The target was a DUF971 domain-containing protein from Ignavibacteriota.

Target sequence: MNISPVKINIKDSRYLCINWDDGSESMLQLANLRKSCPCASCVAEKLNKPATYIPLLASAQLTIKDIKMVGNYAIQLVWQDEHDTGIYTFDKLKEGEY

Starting nanobody, numbered sequentially along the chain: EVQLVESGGGLVRAGGSLRLSCAASLRSSDIRIISMGWFRQDPGKEREFVAAIDGRGSSTSYPDSVKGRFTISKDNARNAVYLQMNNLKPEDTAVYYCAVIVLYDSSREYYFYWGQGTQVTVSS

Structure prediction before any mutation:
Amino acid sequence: MNISPVKINIKDSRYLCINWDDGSESMLQLANLRKSCPCASCVAEKLNKPATYIPLLASAQLTIKDIKMVGNYAIQLVWQDEHDTGIYTFDKLKEGEY
Amino acid sequence: EVQLVESGGGLVRAGGSLRLSCAASLRSSDIRIISMGWFRQDPGKEREFVAAIDGRGSSTSYPDSVKGRFTISKDNARNAVYLQMNNLKPEDTAVYYCAVIVLYDSSREYYFYWGQGTQVTVSS
């Protein structure tokens, strides 16, 4: 899938909204993006917990501080708690895999 | 709100050099440049990242395919970015697109803008 965002914004302090260059839109819950962070430390932490575990996340862990482009294929989300190691690919964002 | 003007493409023999230029015109003081860069695309192929520089001009990024041959630089006063392409190879032939990511500070909206592209052709 070869797709690029045109616009990214935060809606209602709860959703990451992406307008894609094919005219489609994605609306992804920030809580889900944070819980599904693909960075190595978040993945390792998740593997050490039961499948039914539901983390309690503070407001700063759910608030975006900045968004950075990674090559032509991904964005990096920087959260208010300074967590910034998650690289979210456009393909997975478009397909809703987070 | 943002306009990109590209120049510098053309035809060059293998081993030669070209310098691409891209200037961003910002129509509002609410707009901050987060990153500028270059991408390229041949017909029927996926768009390829070529180079990026952050808005402050302090950090650059390149894929291995161009590292050591291409250099991105930025003129902060003009909001312009340049791509110096040395030791060009036929596989560098593509349409080169300038790209910019901006942030509208008051709305916290990120926008991605692309230029119209400039053709670079490297003959063997």

The structures and binding effects described here, however plausible, were computed rather than measured.

The first mutant combined S35Y in CDR1 with Y110W and Y111L in CDR3, and predicted binding improved. Y35 reached the target's M69, where serine had made no steady contact. W110 kept the backbone pairing with target I8 and traded hydrogen bonds to D66 and I67 for broader packing against I8, I10, I64 and I67, a greasy patch suited to an indole. L111 still lay against target K7 but lost the hydrogen bond. No mutation could be credited alone, and all three entered the incumbent, the best design so far.

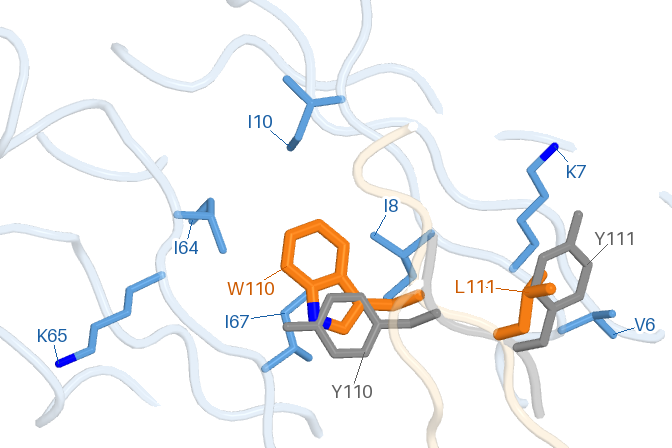
Y110W and Y111L near target K7, I8, I10, I64 and I67, with old side chains gray, new ones orange and target residues blue. Each close-up shows one of several predicted models, with close polar atoms joined by dashes; the description keeps to bonds found in a majority of the models.

E109M, in CDR3, weakened the modelled interaction. Methionine preserved the packing against target K7 and N9 but could not form glutamate's salt bridge with K7. Apparently it offered nothing to compensate, although the effects of charge and shape could not be separated.

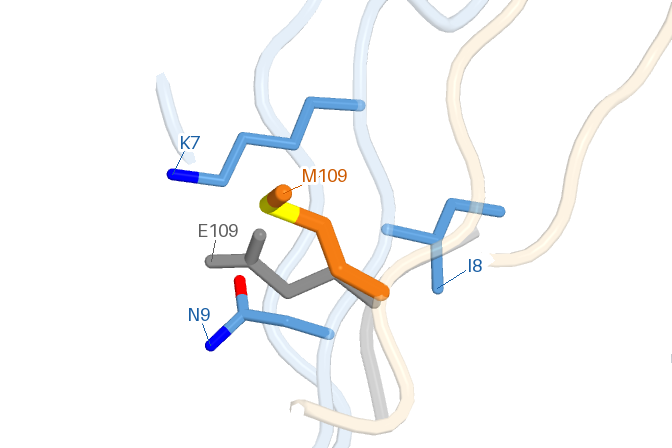
E109M beside target K7, I8 and N9.

With E109M, W110Y and L111T together, predicted binding fell sharply. The mutant could not be placed reliably on the target. It had given up the salt bridge to target K7, the large ring among the target's isoleucines and some nonpolar surface beside K7, and these losses may have compounded.

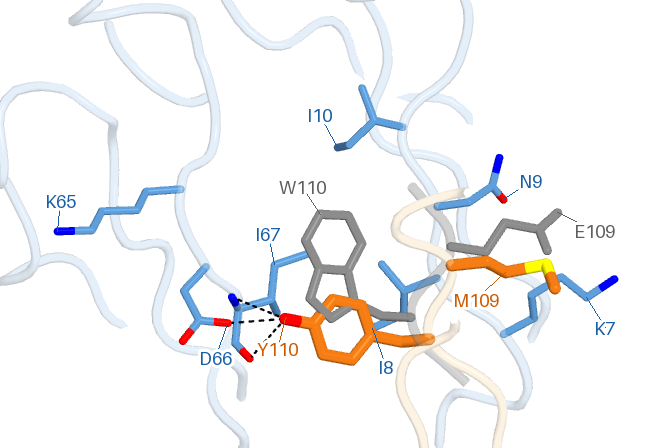
W110Y and E109M near target K7, I8, N9, D66 and I67.

Predicted binding was reduced by R108L, also in CDR3. Arginine had donated a hydrogen bond to the backbone of target I64, whereas leucine only grazed I8, N9 and I10. A long side chain with a donor at its tip seemed better suited here.

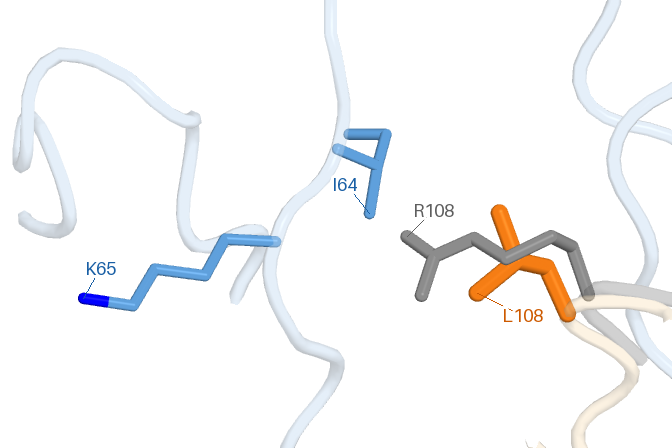
R108L beside target I64 and K65.

R108W likewise gave a weaker modelled interaction. Tryptophan rested against target I10, but the bond to the I64 backbone disappeared, suggesting that added nonpolar contact was a poor exchange for it.

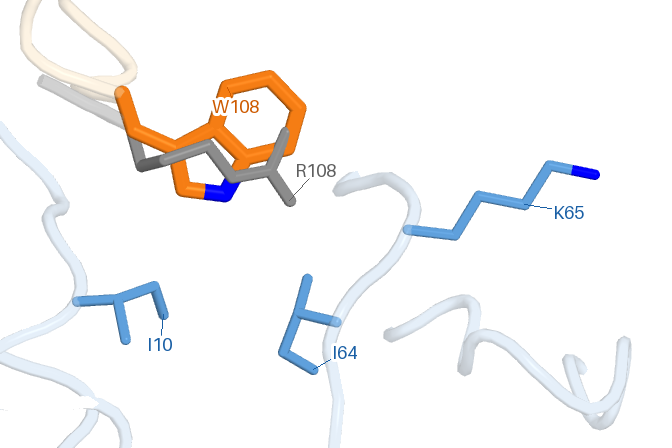
R108W beside target I10, I64 and K65.

The W110K mutation greatly reduced predicted binding. No dependable model of the complex emerged. Tryptophan had covered target I8, I10, I64 and I67, and a narrow, charged lysine would probably be costly to bury among them.

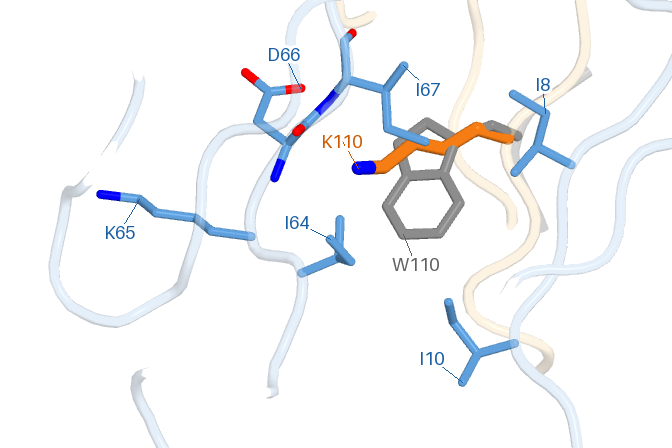
W110K overlaid on the incumbent's pose, near target I8, I10, I64 and I67.

Combining Y35Q, R108G and L111T made the modelled interaction much weaker. The binding geometry became uncertain. The replaced side chains had engaged target M69, I64 and K7, respectively, and glycine may also have loosened CDR3, but the contribution of each mutation was unknown.

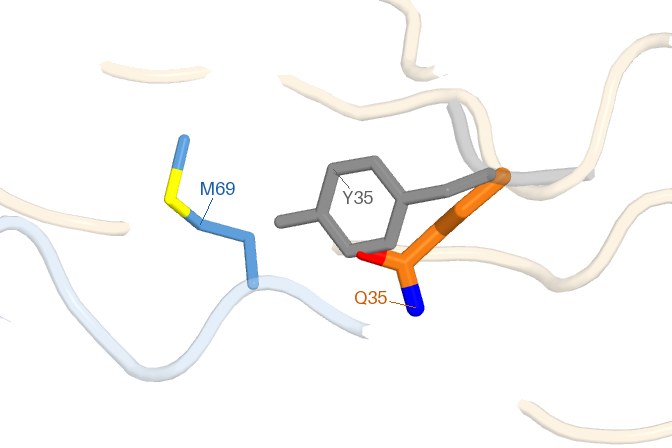
Y35Q overlaid on the incumbent's pose, beside target M69.

R108D on its own caused a large drop in predicted binding. Its placement could not be trusted, but aspartate is short and negative, and would be expected to repel the backbone carbonyl of target I64 that arginine had presumably bonded.

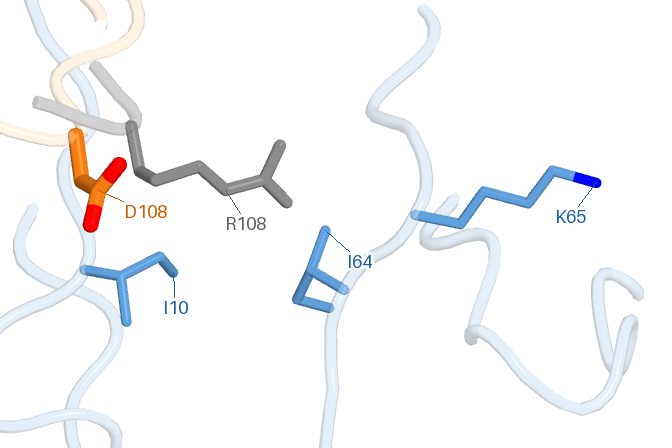
R108D near target I10, I64 and K65.

Pairing I34R in CDR1 with W110Y reduced predicted binding. R34 formed a salt bridge with target D66, which isoleucine had only brushed. Y110 also hydrogen-bonded to D66 but lacked tryptophan's packing against I10 and I64, while the binder's Y35 shifted from target M69 to K68. The polar gains may not have repaid the lost nonpolar contact.

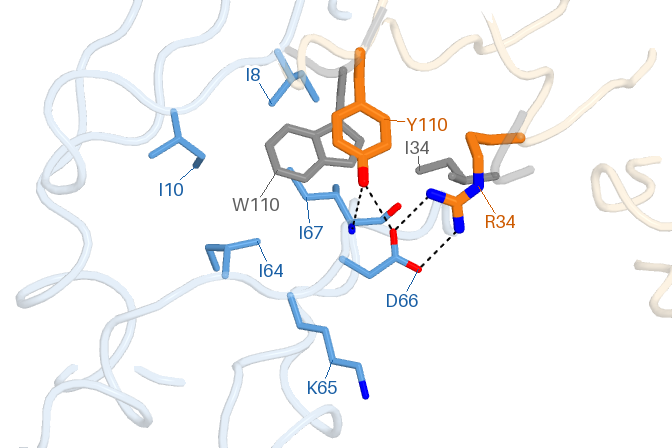
W110Y and I34R near target I8, I10, I64, D66 and I67.

The modelled interaction weakened with I34L, R108M and, further along CDR3, F112W. L34 remained marginal, and M108 lost the bond to target I64. W112 reproduced phenylalanine's packing against target P5, V6, I8 and M69 and its backbone pairing with V6. In the framework, F39 and F49 left target G71, and R47 exchanged its bond to N72 for a salt bridge with D21. The larger ring could evidently be accommodated, but its own effect was not isolated.

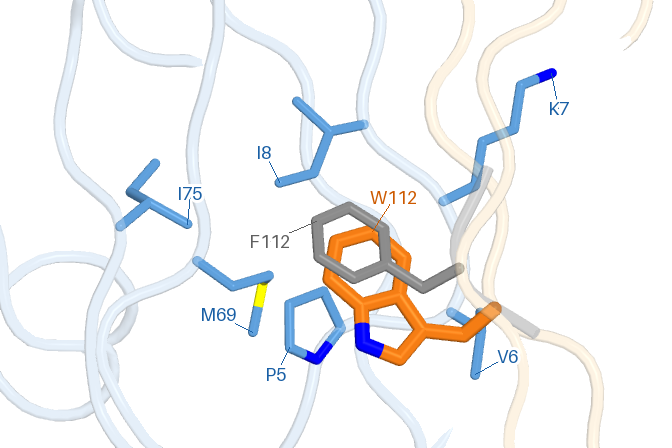
F112W among target P5, V6, I8, M69 and I75.

For W110Y with F112Y, predicted binding was greatly reduced. No reliable arrangement was found. Since Y110 had been compatible with a defined complex earlier, suspicion fell on bringing a hydroxyl into the nonpolar site around target P5, I8 and M69, although the pair may have acted jointly.

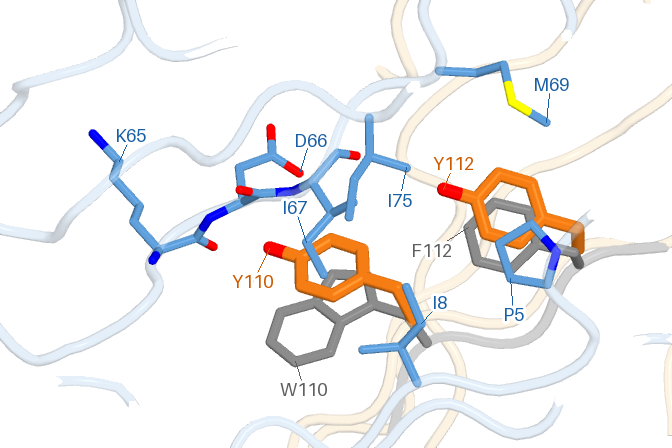
W110Y and F112Y overlaid on the incumbent's pose, near target P5, I8, I67 and M69.

Y35F with E109Q left the modelled interaction far weaker. The complex was too uncertain to read. Phenylalanine retained the ring that had met target M69, and glutamine kept glutamate's shape while losing the charge that paired with K7. The earlier contacts did not explain so large a fall.

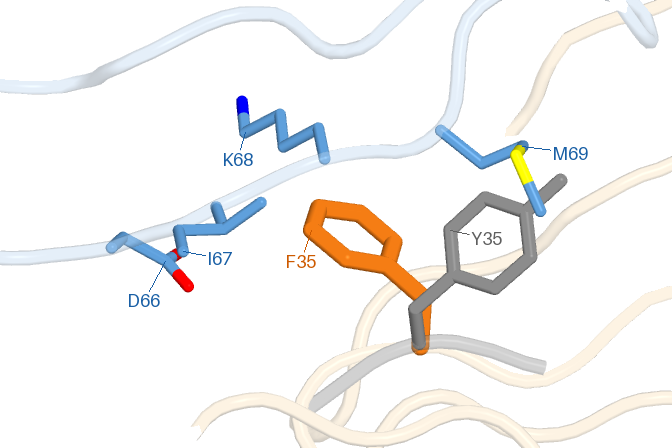
Y35F overlaid on the incumbent's pose, near target D66, I67, K68 and M69.

F112L alone sharply reduced predicted binding. The mutant had no well-defined position on the target. Leucine is hydrophobic but smaller than phenylalanine, and probably could not span target P5, V6, I8 and M69 as the flat ring had.

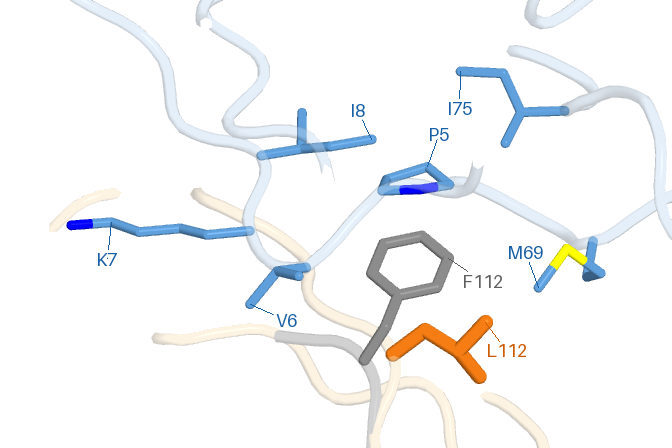
F112L overlaid on the incumbent's pose, among target P5, V6, I8 and M69.

A much weaker modelled interaction followed R108F with F112V. New contacts could not be assigned. The pair removed both the donor to target I64 and the ring beside P5 and M69, and either loss might have contributed.

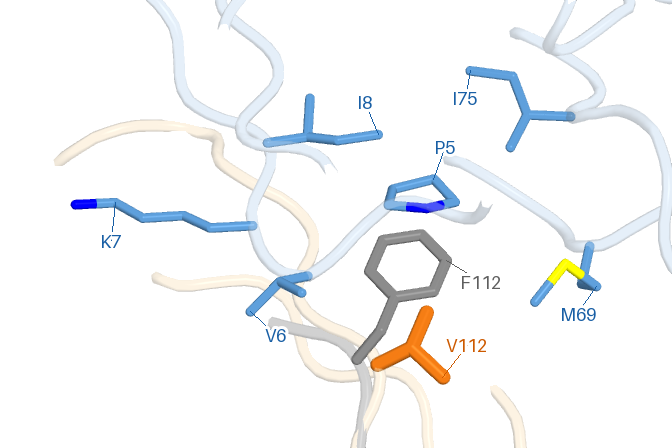
F112V overlaid on the incumbent's pose, among target P5, V6, I8 and M69.

I101L, near the base of CDR3, reduced predicted binding. Isoleucine had lightly touched target I67 and M69, and leucine grazed only M69. Elsewhere the binder gained contacts with target K65 and D66, but F39, R47 and F112 lost theirs with G71, N72 and I8, respectively. Moving the side-chain branch may have altered how the nanobody sat.

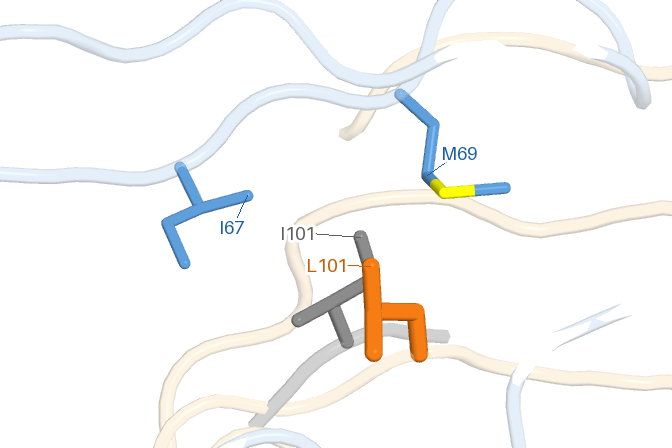
I101L beside target I67 and M69.

When W110M was combined with L111F, predicted binding dropped steeply. The docking was unreliable. Flexible methionine plausibly covered the target's isoleucines less well than an indole, though the bulkier ring introduced beside target K7 could have shared responsibility.

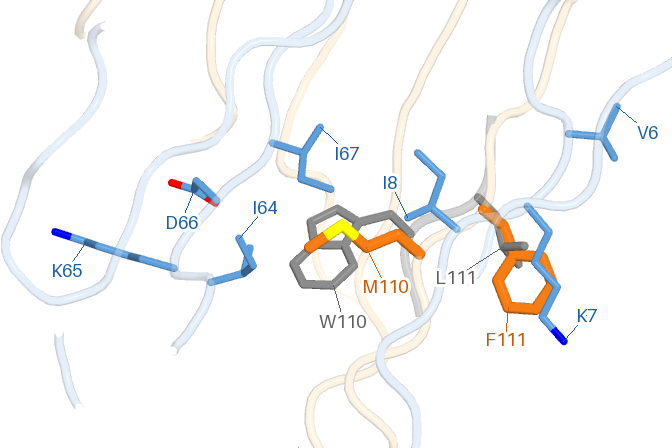
W110M and L111F near target K7, I8, I64 and I67.

F112I also weakened the modelled interaction greatly. Like leucine, isoleucine yielded no credible complex, strengthening the inference that the site between target P5 and M69 needed aromatic size and shape as well as hydrophobicity.

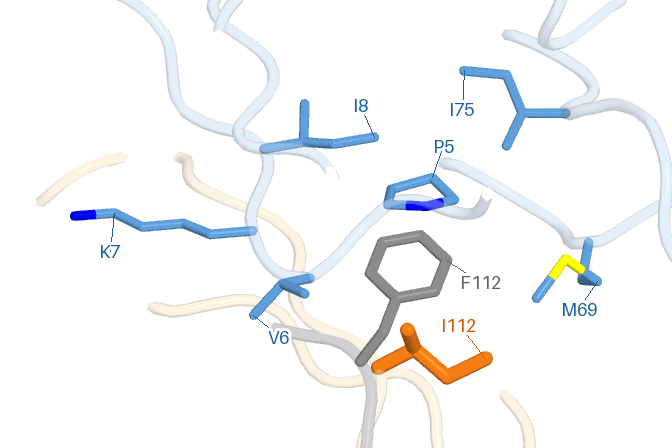
F112I overlaid on the incumbent's pose, among target P5, V6, I8 and M69.

I34S improved predicted binding. Where isoleucine had only skimmed target D66 and I67, serine hydrogen-bonded to the I67 backbone. Target K68 also gained packing from the binder's Y35 and I101 and a salt bridge from D54. A small polar residue may have let CDR1 settle closer to this strand. The mutant became the incumbent.

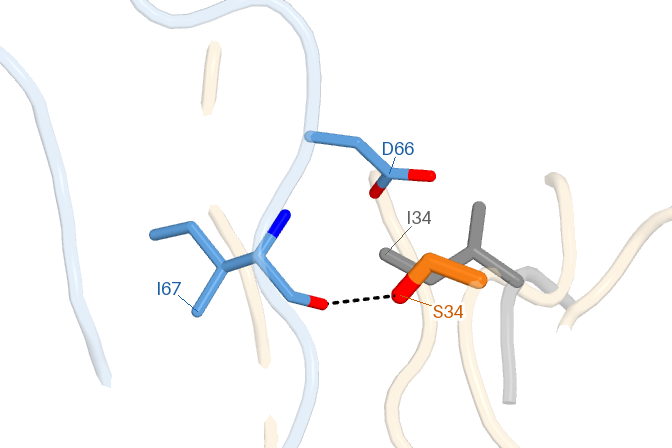
I34S beside target D66 and I67.

With A52Y in CDR2 and E109I added, the modelled interaction grew stronger. Y52 lightly touched target K68, whereas alanine had made no steady contact. I109 lay against target K7, without glutamate's salt bridge or N9 contact. The binder's S34 gained a backbone hydrogen bond with target K68 and R108 bonded the K65 backbone, while D54 lost its salt bridge. The K7 salt bridge was thus dispensable here, perhaps because branched isoleucine suits an extended backbone better than methionine, but neither mutation could be credited separately. Both were kept.

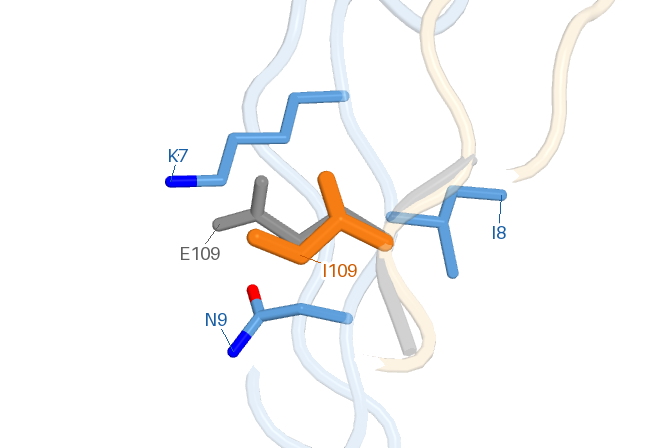
E109I beside target K7, I8 and N9.

This mutant was the best overall, carrying I34S, S35Y, A52Y, E109I, Y110W and Y111L. Its interface was modelled with confidence, and its predicted binding was greatly improved over the start.

Final sequence: EVQLVESGGGLVRAGGSLRLSCAASLRSSDIRISYMGWFRQDPGKEREFVAYIDGRGSSTSYPDSVKGRFTISKDNARNAVYLQMNNLKPEDTAVYYCAVIVLYDSSRIWLFYWGQGTQVTVSS

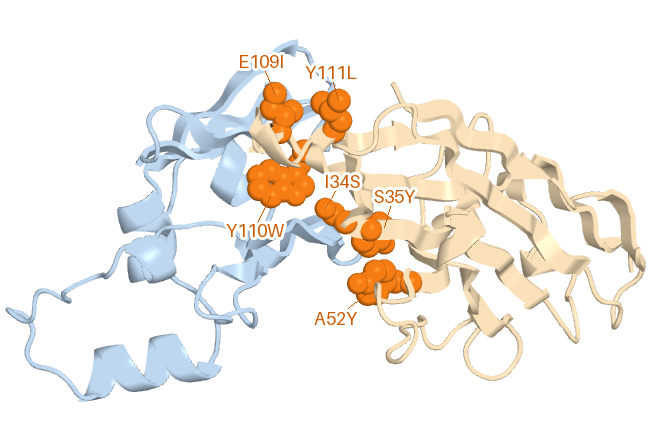
The whole final complex, with the target pale blue, the binder pale orange and side chains that differ from the start as orange spheres.

Taken together, the predictions favored a CDR3 that paired its backbone with target V6 and I8 and presented aromatic anchors at positions 110 and 112. Tryptophan suited 110, covering target I8, I10, I64 and I67, and phenylalanine suited 112, against P5, V6, I8 and M69. Arginine was preferred at 108, donating to the backbone of target I64 and K65, while isoleucine and leucine at 109 and 111 were compatible with packing along K7. The favored design also had a small hydrogen-bonding serine at 34, finally engaging target D66 and K68, with Y35 and I101 against K68 and M69 and the framework covering M69, G71 and N72. The predictions argued most strongly against lysine at 110, aliphatic side chains at 112 and a negative charge at 108, and less severely against hydrophobic replacements at 108, leucine at 101 and methionine at 109.